# Nanobody substitutions at a helical site on a bacterial Smr domain

The site on this bacterial Smr domain-containing protein poses a mixed chemical problem: its helices present charged, polar and aliphatic side chains close together, and a nanobody must accommodate all three. All structures and outcomes described here are computed predictions, and none has been checked by experiment.

Target sequence: MAKLALDLHDIYNRGAAIESELNRVISQAVANKISVVEIIPGKGSGQLKKHVLRFLAQPEIKKLYHRLEKDDKNFGRIFVHFRF

Starting nanobody: EVQLVESGGGLVQPGGSLRLSCAASRFTIKNYFMYWVRQAPGKGLEWVSEISPVLNYKKYPDSVKGRFTISRDNAKNTLYLQMNSLRPEDTAVYYCAASQTPPFFGLSGLYFDYRGQGTLVTVSS

Predicted complex (target, then binder):
Amino acid sequence: MAKLALDLHDIYNRGAAIESELNRVISQAVANKISVVEIIPGKGSGQLKKHVLRFLAQPEIKKLYHRLEKDDKNFGRIFVHFRF
Amino acid sequence: EVQLVESGGGLVQPGGSLRLSCAASRFTIKNYFMYWVRQAPGKGLEWVSEISPVLNYKKYPDSVKGRFTISRDNAKNTLYLQMNSLRPEDTAVYYCAASQTPPFFGLSGLYFDYRGQGTLVTVSS
């Protein structure tokens, strides 16, 4: 099962870059039929995790994946599962 | 063999507009990150636009933001760059490019899976 990871901790304070990288990783996963995207927002204030979840909740994004798996015990990781 | 063929370049006065086209053959652009890059005389390559597959998310550097618009027509397998409010510093050879993996990921330079031959845009009085 193919997996793609996006670690956002290096860009947590750059909102435009965060939006760009989220769009790029989802686009790459769908175009290349990657089954799982792991998004690593870190354990900071939780603001980045909220940003990621808001992005994933957009109707145009939500229709692209099957389900989300959240692991709050491991740096607040979010796994985006696709079905192709 | 994969080809990207740019067209639409030419001489235009400052403040004018041009629309560049890039016709792709032997691969489907809808699954690729597509780019316009340019090379001004005596300068290196400069990224000027990106459009993502699937979501069609568009990116521009500050130097062209608000003036240039990337788009694609997947049915015609063609990429476009609409250039408005052209300035003399926009003079360059413009190249169409494609990559399955975004070139900025991992801080790699400007390399692409495919790149066209370029079309010259000259902005001068």

Numbering runs sequentially along each chain rather than by an antibody scheme. Substitutions are always in the binder, and their contact partners belong to the target. Each mutant is built from and compared with the template, the best design so far.

## 1. Positions 52 and 55

The first mutant changes serine 52 to threonine and leucine 55 to isoleucine, both in CDR2. Ser52 hydrogen-bonds to target Ser27, while Leu55 lies against Asn23, Ile26, Ile61 and Leu64. Predicted affinity is higher, and the mutant becomes the template. The old contacts persist, while Thr52 adds packing against Arg24 and Ser27, and Ile55 also reaches Ser27. The β-branched side chains may fit the helix more closely, although their contributions cannot be separated.

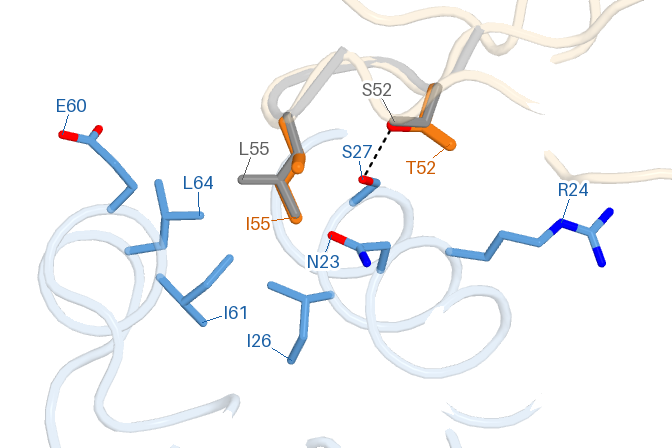
Serine 52 to threonine and leucine 55 to isoleucine near Arg24, Ser27 and Ile61, with old side chains gray, new ones orange and target residues blue. Dashes in these pictures mark polar contacts in a single prediction; the description keeps to bonds found in a majority of the models.

## 2. Positions 50 and 54

Glutamate 50 to methionine accompanies valine 54 to isoleucine in CDR2. Glu50 forms a salt bridge with target Arg24, and Val54 contacts Val30, Ala31 and Leu64. Predicted affinity is much lower, and no reliable pose emerges. Loss of the charge pair, crowding by isoleucine or both may be responsible.

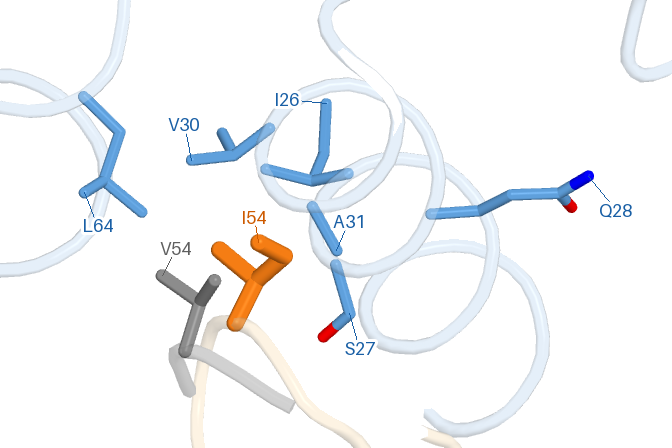
Valine 54 to isoleucine, overlaid on the template pose, near target Val30, Ala31 and Leu64.

## 3. Positions 100 and 107

In CDR3, glutamine 100 changes to arginine and leucine 107 to serine. Gln100 makes a backbone hydrogen bond with target Asn32; Leu107 has no persistent partner. This mutant is expected to be a stronger binder, and both substitutions carry forward. Arg100 adds a second hydrogen bond to Asn32, while binder Asn31 and Thr101 gain contacts with Ala31 and Gln28, respectively. Ser107 stays unengaged, making arginine the likelier, though unproven, contributor.

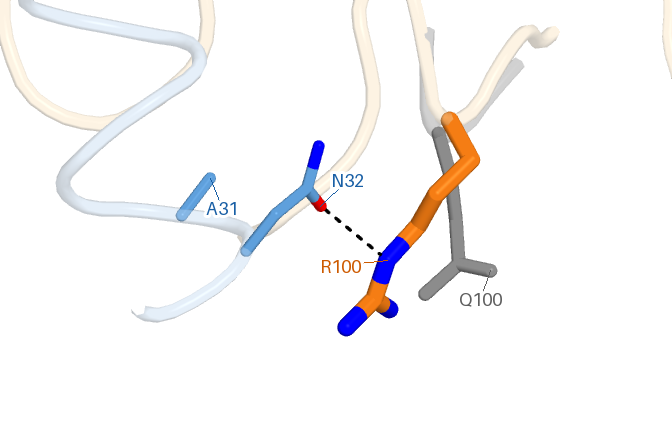
Glutamine 100 to arginine beside target Ala31 and Asn32.

## 4. Positions 57 and 105

Tyrosine 57 to threonine in CDR2 is paired with phenylalanine 105 to valine in CDR3. Tyr57 covers target Glu19, Ser20 and Asn23, and Phe105 rests against Arg24. Predicted affinity falls sharply, leaving the complex poorly defined. The smaller side chains may fail to cover the surface that the rings span.

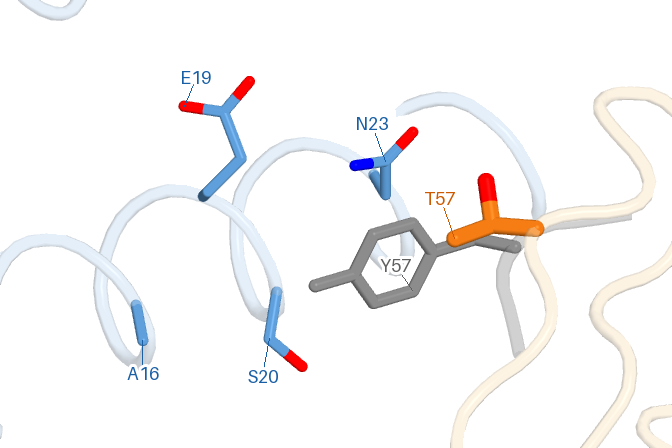
Tyrosine 57 to threonine near target Glu19, Ser20 and Asn23.

## 5. Positions 55 and 57

Isoleucine 55 to serine and tyrosine 57 to leucine alter two neighbors of target Asn23, with Ile55 also reaching Ile26, Ile61 and Leu64. A much weaker binder is expected, and its placement is uncertain. Serine is probably too small and polar for this aliphatic patch, though losing the tyrosine may also matter.

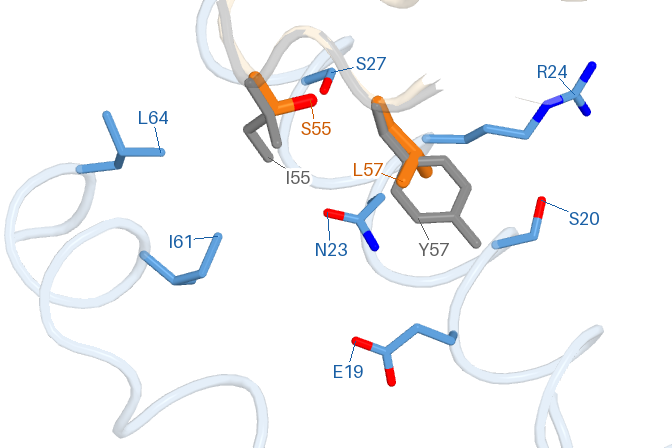
Isoleucine 55 to serine and tyrosine 57 to leucine, overlaid on the template pose, near target Ser20, Asn23 and Ile61.

## 6. Positions 50 and 101

This mutant combines glutamate 50 to tyrosine with threonine 101 to tryptophan, replacing partners of target Arg24 and Gln28, respectively. Predicted affinity is far lower, with no dependable geometry. Tyrosine cannot supply the salt bridge, and either bulky ring might obstruct the interface.

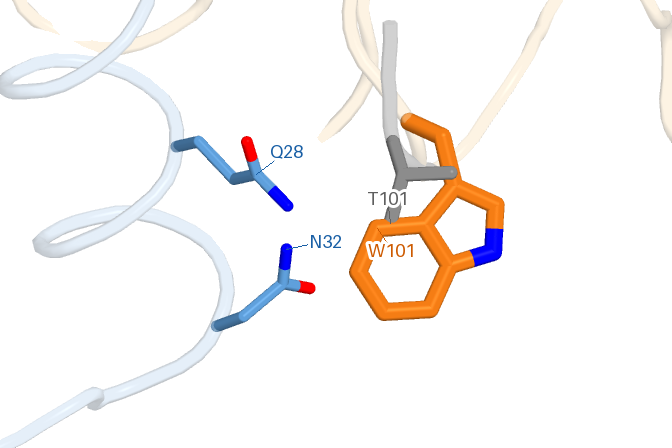
Threonine 101 to tryptophan near target Gln28 and Asn32.

## 7. Positions 50 and 55

Glutamate 50, opposite target Arg24, changes to tryptophan, and isoleucine 55, on the aliphatic patch, to valine. The result is expected to bind much more weakly. Its contacts cannot be assigned, but charge loss and a shorter hydrophobic reach are plausible causes.

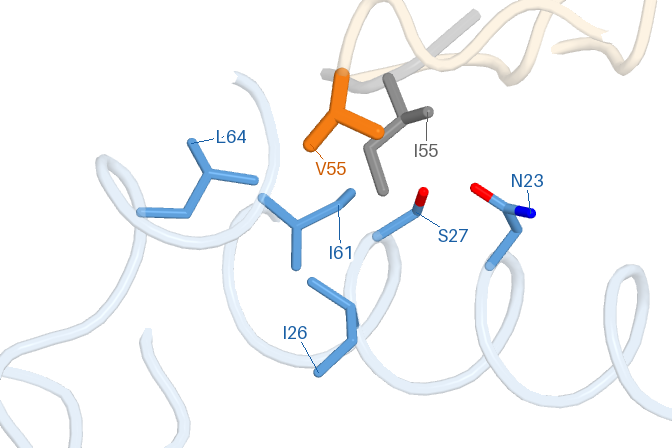
Isoleucine 55 to valine near target Ile26, Ile61 and Leu64.

## 8. Positions 53 and 55

The substitutions are proline 53 to phenylalanine and isoleucine 55 to proline. Pro53 contacts target Ser27 and Ala31, with a backbone hydrogen bond to Ser27, and Ile55 covers the adjoining patch. Predicted affinity drops steeply, and the pose is unresolved. Removing one proline and introducing another may distort CDR2.

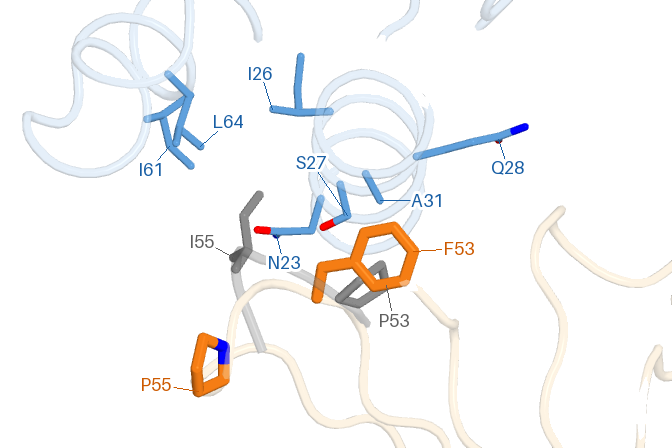
Proline 53 to phenylalanine and isoleucine 55 to proline, overlaid on the template pose, near target Ser27, Ala31 and Ile61.

## 9. Positions 35 and 105

Tyrosine 35 to phenylalanine in CDR1 joins phenylalanine 105 to valine. Tyr35 only grazes target Arg24, against which Phe105 rests. Predicted affinity is essentially unchanged, and the template stays. Phe35 has no stable contact, and Val105 meets Glu21 instead. This tolerance suggests that the loss in mutant 4 stems mainly from replacing Tyr57.

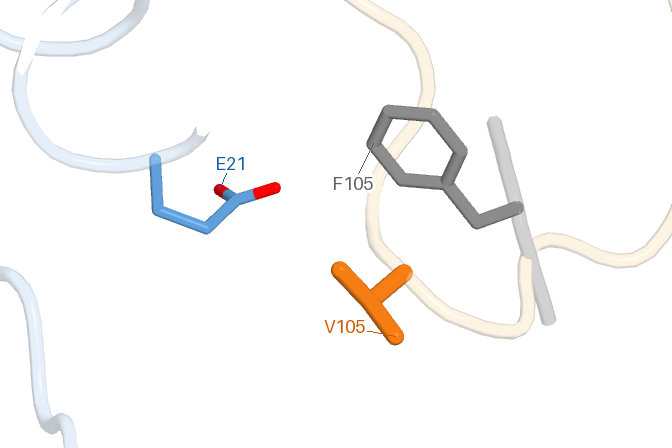
Phenylalanine 105 to valine near target Glu21, with the template overlaid on the new pose.

## 10. Positions 102 and 105

Proline 102 to glutamate and phenylalanine 105 to tyrosine replace two CDR3 partners of target Arg24; Pro102 also touches Gln28. Predicted affinity is lower. Glu102 makes a salt bridge with Arg24 and a backbone hydrogen bond with Gln28, while Tyr105 meets Leu6 and hydrogen-bonds to the Asp7 backbone. However, binder Asn31 and Lys59 lose their packing against Ala31 and Ser20, so the new bonds may come at the expense of fit elsewhere.

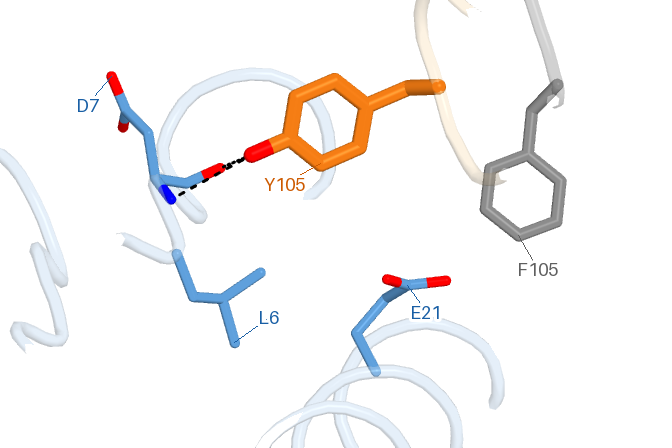
Phenylalanine 105 to tyrosine near target Leu6, Asp7 and Glu21, with the template overlaid on the new pose.

## 11. Positions 102 and 105

The same two partners of target Arg24 now change differently: proline 102 to serine and phenylalanine 105 to glutamate. Expected binding is comparable, and the template is retained. Ser102 makes a backbone hydrogen bond with Gln28, Glu105 brushes Glu21, and binder Tyr57 gains a hydrogen bond to Ser20. These bonds may offset the lost packing.

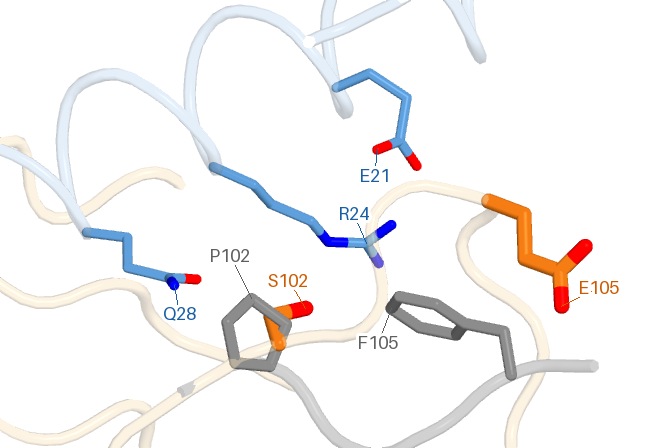
Proline 102 to serine and phenylalanine 105 to glutamate near target Glu21, Arg24 and Gln28.

## 12. Positions 31 and 50

Asparagine 31 to leucine alters a CDR1 contact with target Ala31, and glutamate 50 to tryptophan alters the ionic partner of Arg24. A weaker binder is predicted. Leu31 still touches Ala31, and Trp50 lies against Arg24. Binder Arg100 gains a hydrogen bond to the Ala31 backbone, while Thr101 loses Gln28. Aromatic packing appears to be an incomplete replacement for the salt bridge.

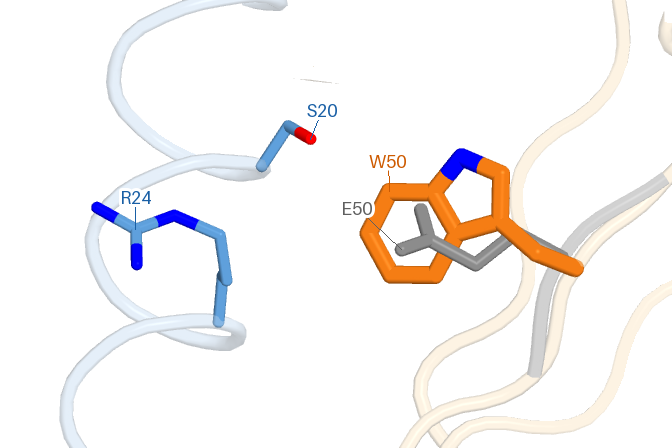
Glutamate 50 to tryptophan near target Ser20 and Arg24.

## 13. Positions 50 and 59

Here glutamate 50 to tryptophan comes with lysine 59 to asparagine, changing CDR2 contacts with target Arg24 and Ser20. Predicted affinity is much lower, without a credible pose. The loss exceeds that of mutant 12, suggesting that Lys59 contributes or that Leu31 cushions the earlier mutant.

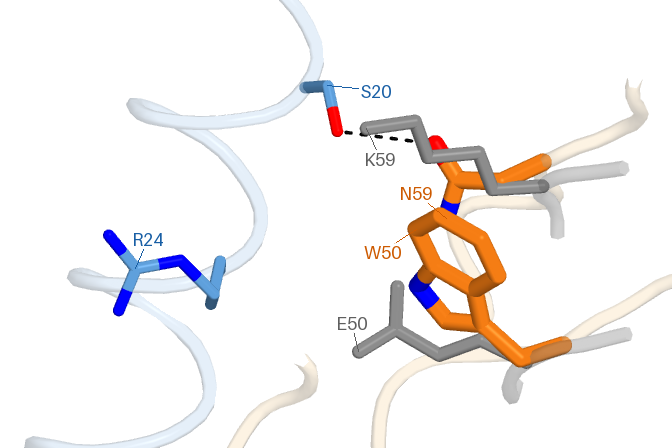
Glutamate 50 to tryptophan and lysine 59 to asparagine near target Ser20 and Arg24.

## 14. Positions 50 and 100

Glutamate 50 to glutamine and arginine 100 to tyrosine replace the residues bonded to target Arg24 and Asn32. This mutant is expected to be a far weaker binder and cannot be placed reliably. Glutamine keeps the size of glutamate without its charge, which points to electrostatics, although tyrosine may also disturb the Asn32 contact.

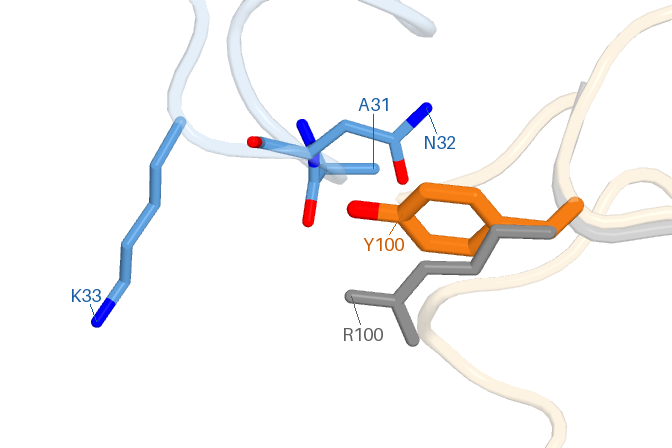
Arginine 100 to tyrosine, overlaid on the template pose, near target Ala31, Asn32 and Lys33.

## 15. Positions 50 and 54

Glutamate 50, paired with target Arg24, changes to proline, and valine 54, against Val30, Ala31 and Leu64, to isoleucine. A large fall in predicted affinity follows, with no clear binding mode. Proline removes the charge and may strain the backbone. As in mutant 2, the effect of isoleucine is not isolated.

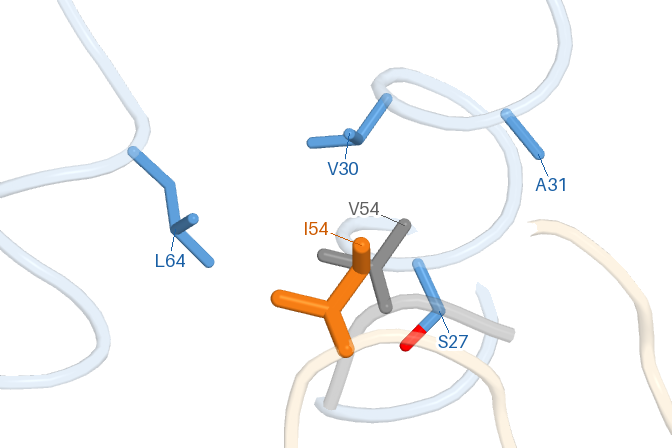
Valine 54 to isoleucine near target Val30, Ala31 and Leu64.

## 16. Positions 50 and 100

Glutamate 50 to aspartate and arginine 100 to serine shorten the partners of target Arg24 and Asn32. Modelled affinity is far lower, and the contacts are indeterminate. Aspartate keeps the charge but may not reach Arg24, and serine may likewise fall short of Asn32.

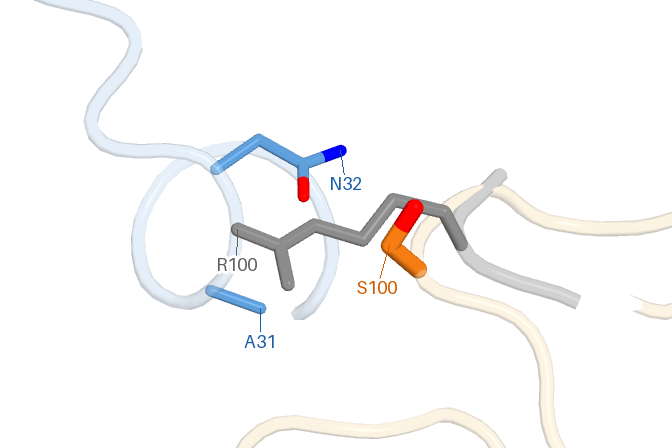
Arginine 100 to serine near target Ala31 and Asn32.

## 17. Positions 33 and 100

Phenylalanine 33 to tyrosine in CDR1 accompanies arginine 100 to serine. Phe33 lies across target Arg24 and Gln28, and Arg100 bonds to Asn32. Much weaker binding is predicted, with no trustworthy pose. Ser100, shared with mutant 16, is a possible cause, but the added hydroxyl may also fit poorly.

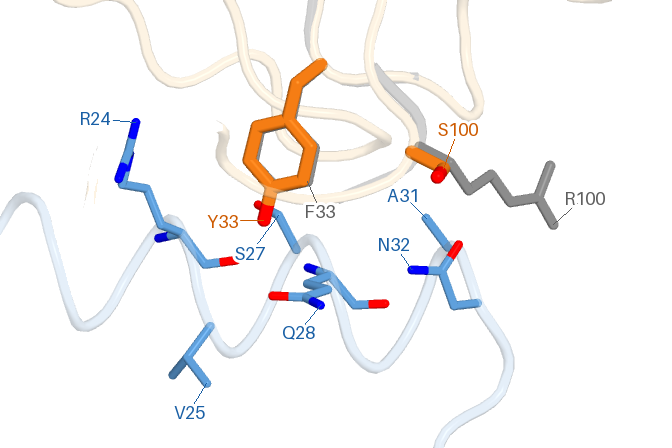
Phenylalanine 33 to tyrosine and arginine 100 to serine, overlaid on the template pose, near target Arg24, Gln28 and Asn32.

## 18. Positions 55 and 104

Isoleucine 55 to leucine restores the starting residue on the aliphatic patch, and phenylalanine 104 to proline changes a CDR3 residue with no lasting target contact. Predicted affinity is higher, and both substitutions are kept. Leu55 gives up only Ser27, and Pro104 remains unengaged. Nearby, binder Pro103 gains a backbone hydrogen bond with Arg24, and Phe105 gains Ile11 and Glu21. Proline may help by shaping the loop, although leucine could contribute.

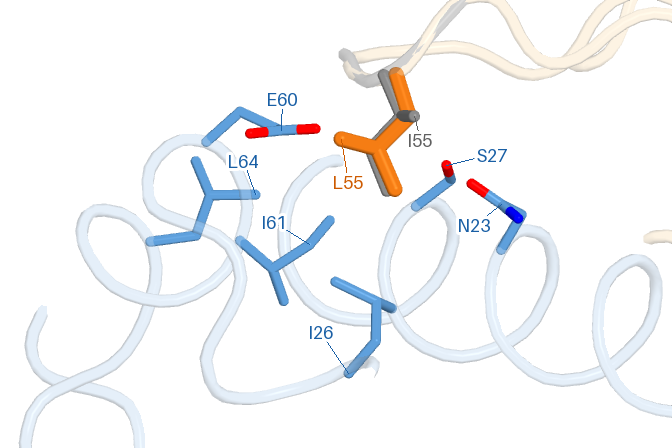
Isoleucine 55 to leucine near target Ile26, Ile61 and Leu64.

## What the predictions favor

Mutant 18 is the best design, differing from the start by Thr52, Arg100, Pro104 and Ser107. Its predicted affinity is much higher than that of the starting nanobody, and its interface is modelled with moderate confidence.

Final nanobody: EVQLVESGGGLVQPGGSLRLSCAASRFTIKNYFMYWVRQAPGKGLEWVSEITPVLNYKKYPDSVKGRFTISRDNAKNTLYLQMNSLRPEDTAVYYCAASRTPPPFGSSGLYFDYRGQGTLVTVSS

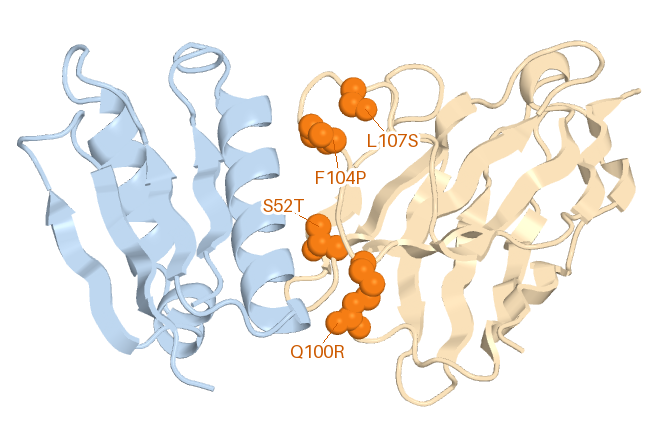
The final complex, with the target pale blue, the binder pale orange and side chains that differ from the start as orange spheres.

Because substitutions come in pairs, preferences at single positions are inferences. The most consistent is for glutamate at binder position 50, opposite target Arg24: every mutant that replaces it has lower predicted affinity. The predictions also favor leucine or isoleucine at 55 against target Ile26, Ile61 and Leu64, with Val54 alongside. Binder Thr52 and Pro53 supply hydrogen bonds to target Ser27, the rings of Phe33 and Tyr57 cover the helix, Lys59 meets target Ser20, and a long hydrogen-bond donor, Arg100, reaches target Asn32.

Binder positions 35, 102 and 105 tolerate some variation, and proline at 104 may help indirectly. The predictions argue against serine or proline on the aliphatic patch, smaller side chains at 57 or 100, and new polar bonds that cost existing packing.